Researcher: The target is a tail assembly chaperone from Enterobacterales: MAKKVCFNPNPTFSIPVMIPRAGDDDGELIITFKNKQRAELEALEKALSEKLAAQREENKFTNEPTADYLMEICQGWELPEEFNRDNVITLLENYARAFDSISSAYTREMMAIREKN

The starting nanobody is: EVQLLESGGGEVQPGGSLRLSCAASGFIFRLDGMSWYRQAPGKQREWVSTIINGDYKFYAESVKGRFTISRDNAKNTLYLQMSSLRAEDTAVYYCARENLGGGGAVYGDDIDVWGQGTLVTVKP

Predicted structure:
């Protein structure tokens, strides 16, 4: 059943994100994302890039900038742990590819780019 | 599967110019840090240049003012424009993706994907 377009999109959407795990199959993590307008998202991406560039200048790499970005674009997740900054940092430290997987899934969905099946 | 494929290497006269390309597949070319490295015969691989999100560009001192890193998001391709080439620029040049997240990485040169390399030879 085709759904009609509304002038205002839903404020959030949920999709599964596949997280690579060392020594195991990819794990599924369902994340609720915020539906942001293009200009706002571009500003968030620029802010992240500025922080990453600063970390590179200092030769210091931590997950605070990447976690800050996820806190801005995500509203929640389907894990028993509370969705908050500290737990997001821990997730990123526990799964080396998690940021790439989550941010790529968000970008793909926001650009309406879907994998062909 | 993430892959990086370099091209554009070859022989060039001193003072000449060359443009290297790196076609990326298997990821969205937007937030990643992308780098060029090079390795001359008998030497350690050394960092050349890094670009973050298209706007933030970093260069080794030995190539500043002569090399320009850039990328084309629509083509998912990284470039290195080399000018004023010198004999000491002779090397195999590698495209690389920097690991931006996970695991508390301590260094900015934590590379998770390497290309196979393209040879640049600057004639004596």

How does it sit?

Modeller: All structures and outcomes here are computed, not measured. Numbering is sequential along each chain. CDR1 meets target E45, L48 and T107, CDR2 lies along the target helix from S49 to E57, and CDR3 forms salt bridges with target R56 and R97.

Researcher: What do L31F and Y107F do in the first round?

Modeller: Binder L31 rests against target E45, L48 and Y69, while Y107 grazes target F61. The ranking is essentially unchanged, so the start remains the parent. F31 adds target F99, and F107 packs against target R56 and F61, without evident benefit.

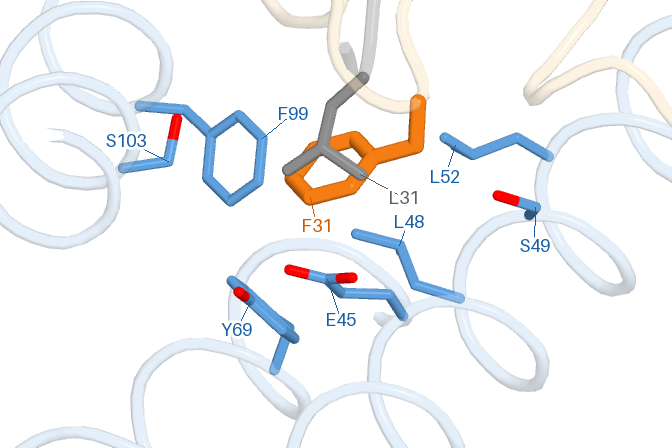
L31F near target E45, L48, Y69 and F99, with the old side chain gray, the new orange and target residues blue. Only one of the repeated predictions is pictured each time, with dashes for its possible hydrogen bonds; the text counts only contacts that most of the models share.

Researcher: And N53R with F58Y?

Modeller: N53 hydrogen-bonds to target S49, and F58 covers target A53, R56 and E57. This variant ranks lower. It has no reliable pose to explain why.

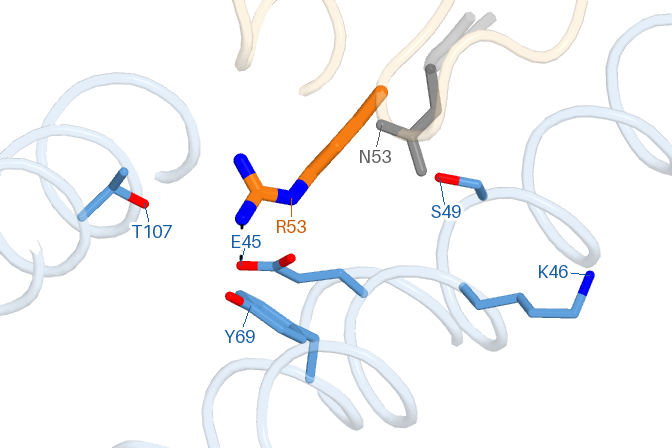
N53R near target E45, K46 and S49.

Researcher: How about D32I with N53L?

Modeller: D32 sits near the similarly charged target D100, and N53 bonds to target S49. The modelled interface improves, making this the parent. I32 packs against target D100 and L53 against target L48 and S49, while binder L31 trades target E45 and Y69 for T107. Reduced repulsion and added hydrophobic contact may both contribute.

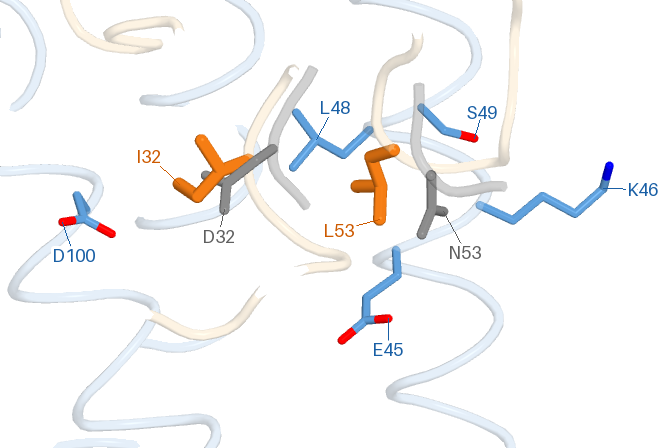
D32I and N53L with target L48, S49 and D100.

Researcher: What follows from Y56T and N99Y?

Modeller: Y56 lies across target S49, E50 and A53, and N99 hydrogen-bonds to the backbone of target A96. Predicted affinity is far lower. The pose is uncertain, though threonine plausibly covers less helix than tyrosine.

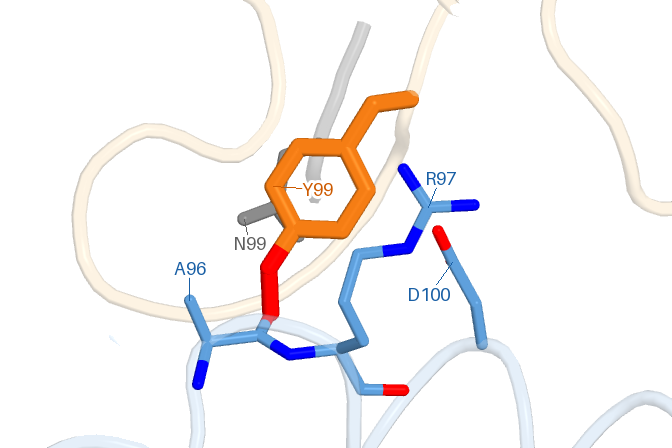
N99Y beside target A96, R97 and D100.

Researcher: And L31D with G103Y?

Modeller: L31 contacts target T107, and G103 brushes target F61 and N63. The pair ranks far lower, without a dependable pose. Charge at a packing position or bulk in a glycine-rich loop could be responsible.

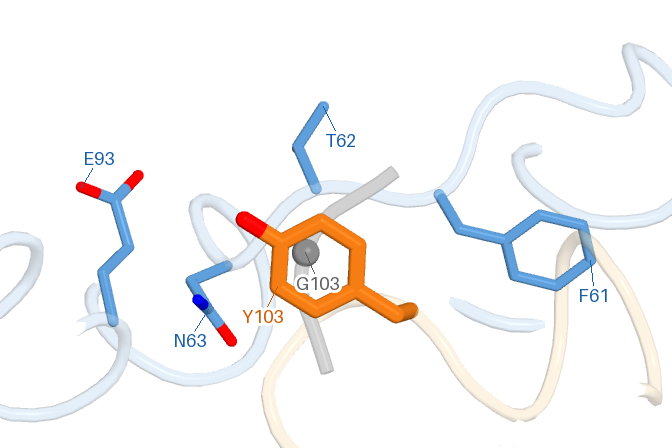
G103Y laid onto the parent's pose, near target F61, N63 and E93.

Researcher: What about E98Y with Y107R?

Modeller: E98 forms a salt bridge with target R56, while Y107 skims target R56 and F61. Predicted affinity is lower. No clear pose emerges, but tyrosine cannot supply that bridge's negative charge, a possible cause.

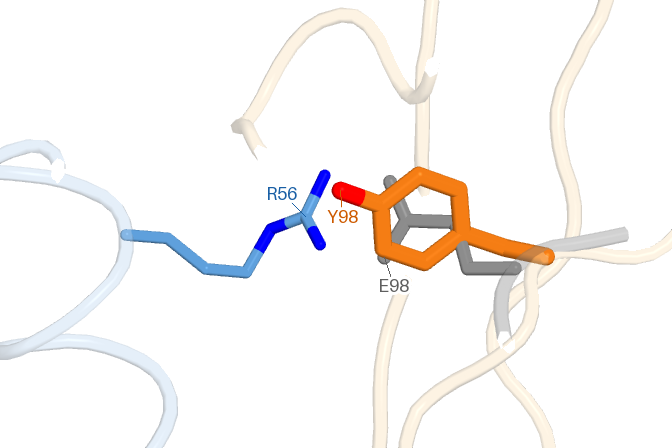
E98Y beside target R56.

Researcher: And L31F with L53R?

Modeller: L31 meets target T107, and L53 meets target L48 and S49. This ranks far lower, and its placement is unresolved. Both variants with binder R53 fare poorly, suggesting a mismatch, although neither isolates it.

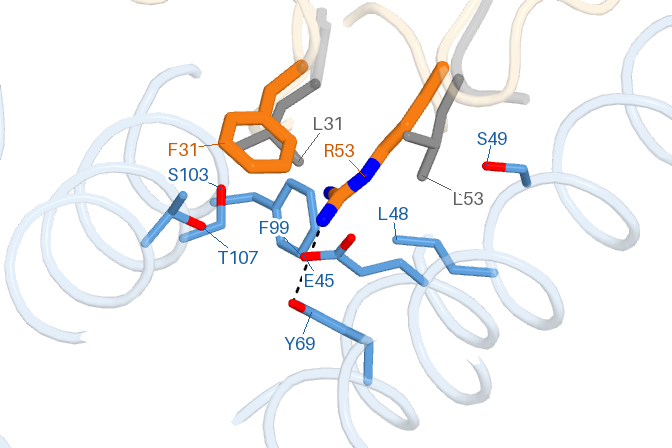
L31F and L53R among target E45, L48, S49 and T107.

Researcher: How do F58D and G104W fare?

Modeller: F58 covers target A53, R56 and E57, while G104 lightly touches target F61 and T62. Predicted affinity is much lower. Without a trustworthy pose, lost aromatic packing and loop crowding remain conjectures.

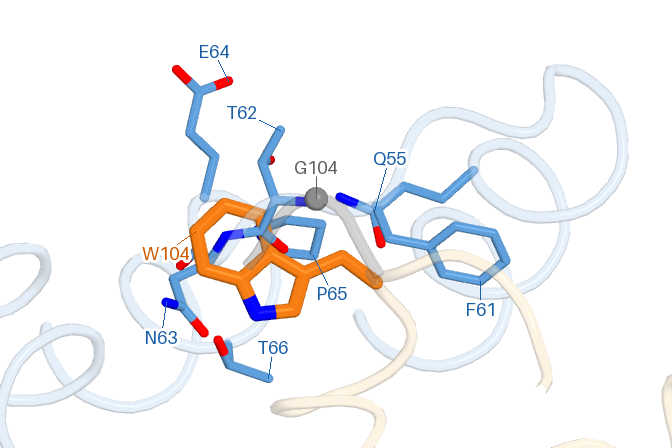
G104W laid onto the parent's pose, near target F61, T62 and N63.

Researcher: What about I32R with N99L?

Modeller: I32 rests against target D100, and N99 bonds to the backbone of target A96. The variant ranks higher and becomes the parent. R32 forms a salt bridge with target D100, L99 packs against target R97, and binder D109 pairs with target R56. Complementary charge probably helps, though the mutations' effects cannot be separated.

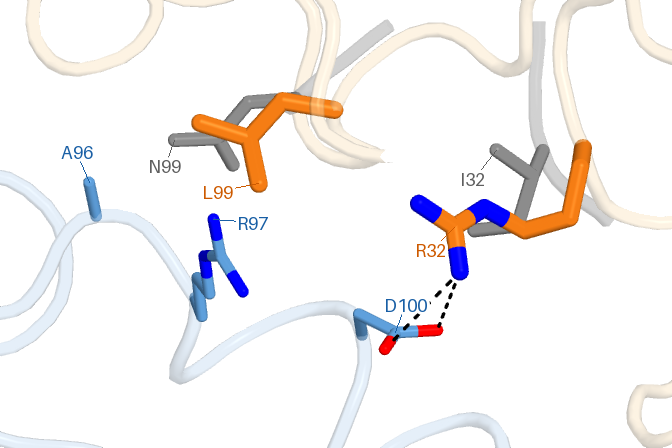
I32R and N99L with target A96, R97 and D100.

Researcher: What happens in the round with I52E and E98W?

Modeller: I52 contacts target L52 and A53, and E98 pairs with target R56. The design ranks far lower, with no settled pose. Putting charge against a hydrophobic patch and removing a salt bridge are both plausible costs.

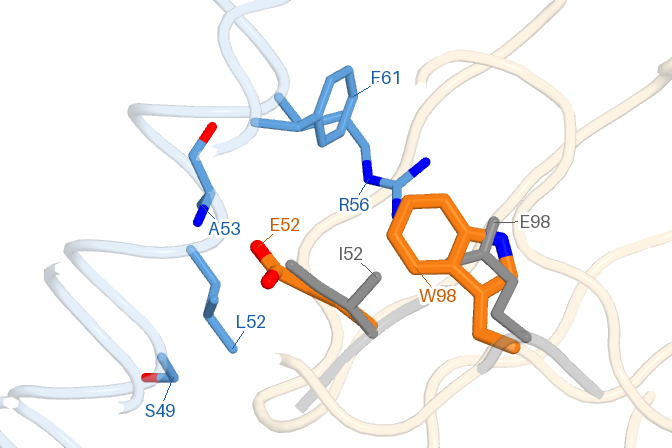
I52E and E98W laid onto the parent's pose, near target L52, A53 and R56.

Researcher: And T50Q with L100I?

Modeller: T50 just reaches target R56, and L100 lies against target F99 and D100. The modelled interface deteriorates, so the parent stays as it is. Q50 hydrogen-bonds to target R56, but the pose shifts and that arginine loses its salt bridges to binder E98 and D109. I100 retains only target F99. The new bond seems insufficient compensation.

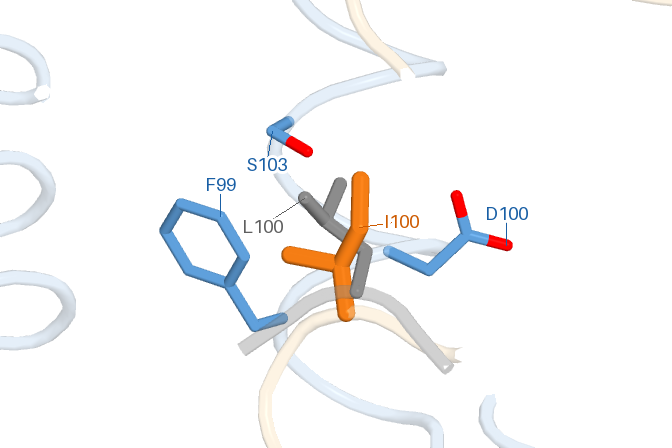
L100I beside target F99, D100 and S103.

Researcher: What do R32D and L53G do?

Modeller: R32 pairs with target D100, and L53 contacts target L48 and S49. Predicted affinity is lower. In a shifted pose, D32 sits near the like charge of target D100, and G53 scarcely reaches target S49. Repulsion and lost packing are likely reasons.

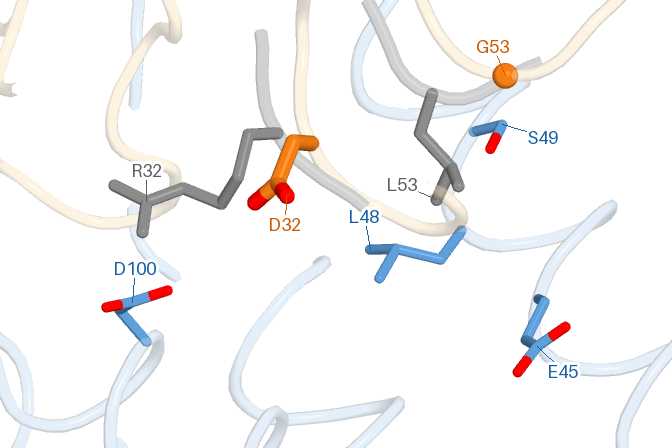
R32D and L53G with target L48, S49 and D100.

Researcher: And G101A with Y107R?

Modeller: G101 grazes target L52 and T66, while Y107 has no consistent contact. The modelled interface improves greatly, giving a new parent. A101 packs against target F99, and R107 hydrogen-bonds to target N59 while resting on target F61. The backbones of binder G102 and G104 bond to target N63 and E93, although binder D109 loses its salt bridge. Together, the mutations may seat CDR3 better. Y107R's earlier showing may therefore reflect its partner, E98Y, or the different parent.

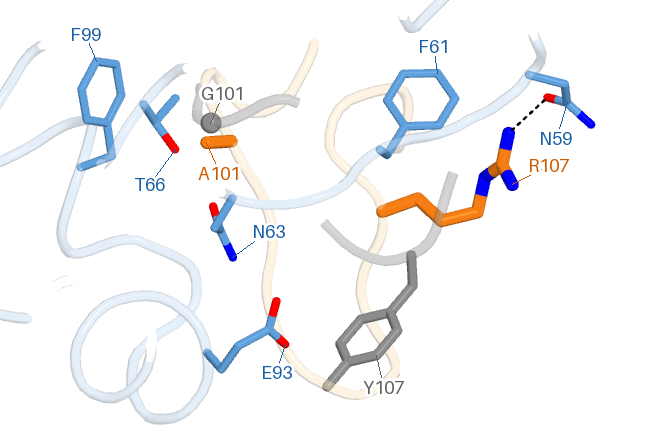
G101A and Y107R among target N59, F61, N63, E93 and F99.

Researcher: How about R32A with L53I?

Modeller: R32 bridges to target D100, though near the positive target R97, and L53 touches target L48 and S49. This ranks far lower. A32 has no stable contact, I53 keeps only target S49, and CDR3 loses hydrogen bonds to target E93 and N59. Charge and side-chain shape may both matter.

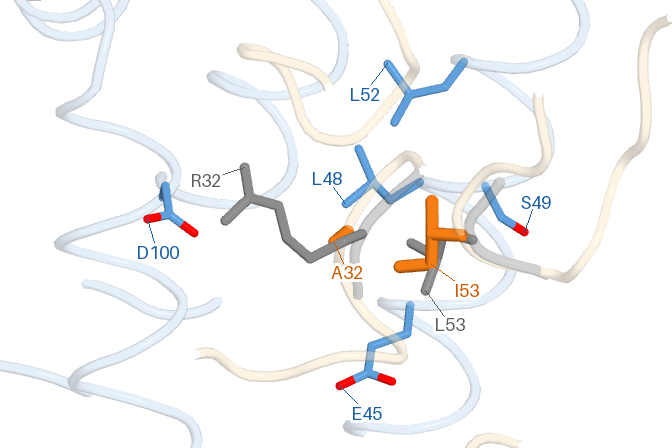
R32A and L53I with target L48, S49 and D100.

Researcher: And G26W with E98D?

Modeller: G26 has no regular partner, and E98 pairs with target R56. The modelled interface deteriorates sharply. W26 reaches target K116, but the pose shifts, D98 makes no lasting contact, and binder L100 leaves target F99 and D100. Aspartate may be too short to keep the bridge.

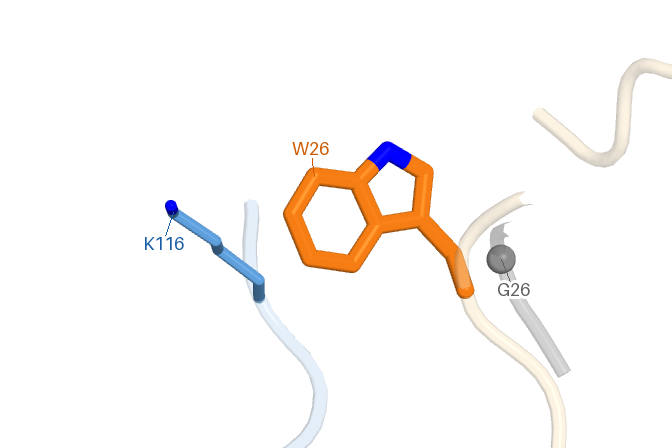
G26W beside target K116.

Researcher: What about I28Y with L31F?

Modeller: I28 lies against target S104 and T107, and L31 also touches target T107. Predicted affinity is far lower. Y28 keeps only target T107, while F31 contacts target E45, L48, Y69 and S103. CDR3 loses contacts with target E93, F99 and D100, so added bulk in CDR1 may unsettle it.

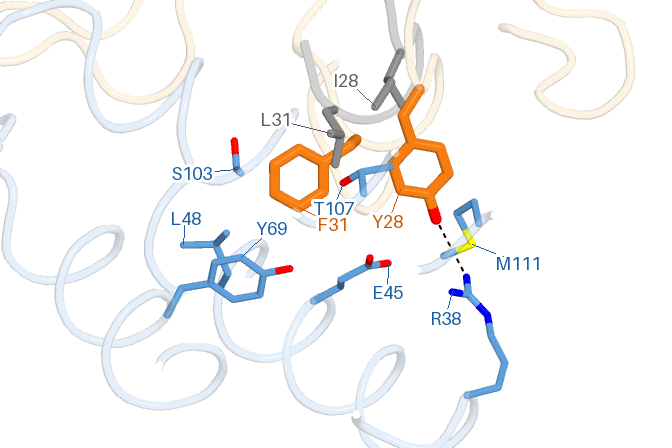
I28Y and L31F among target E45, L48, Y69 and T107.

Researcher: Which design ranks highest overall?

Modeller: The one carrying D32R, N53L, N99L, G101A and Y107R, which ranks far above the start: EVQLLESGGGEVQPGGSLRLSCAASGFIFRLRGMSWYRQAPGKQREWVSTIILGDYKFYAESVKGRFTISRDNAKNTLYLQMSSLRAEDTAVYYCARELLAGGGAVRGDDIDVWGQGTLVTVKP

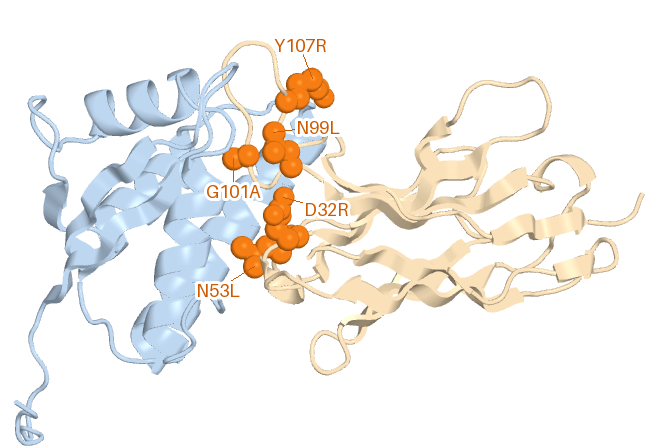
The whole final complex, with the target pale blue, the binder pale orange and side chains differing from the start as orange spheres.

Researcher: What does this target want from a binder?

Modeller: The mutations come in pairs, so individual preferences are inferred. The predictions favor complementary charges, with binder R32 facing target D100 and a glutamate at binder 98 reaching target R56. Along the target helix from L48 to E57, they favor the binder's aliphatic I52 and L53 and aromatic Y56 and F58.

In CDR3, they favor L99 against target R97, L100 and A101 against target F99, and R107 at target N59 and F61. They argue against acidic residues at binder 31, 32, 52 and 58, arginine at 53, bulky replacements for G103 and G104, and extra CDR1 contacts gained at the expense of CDR3.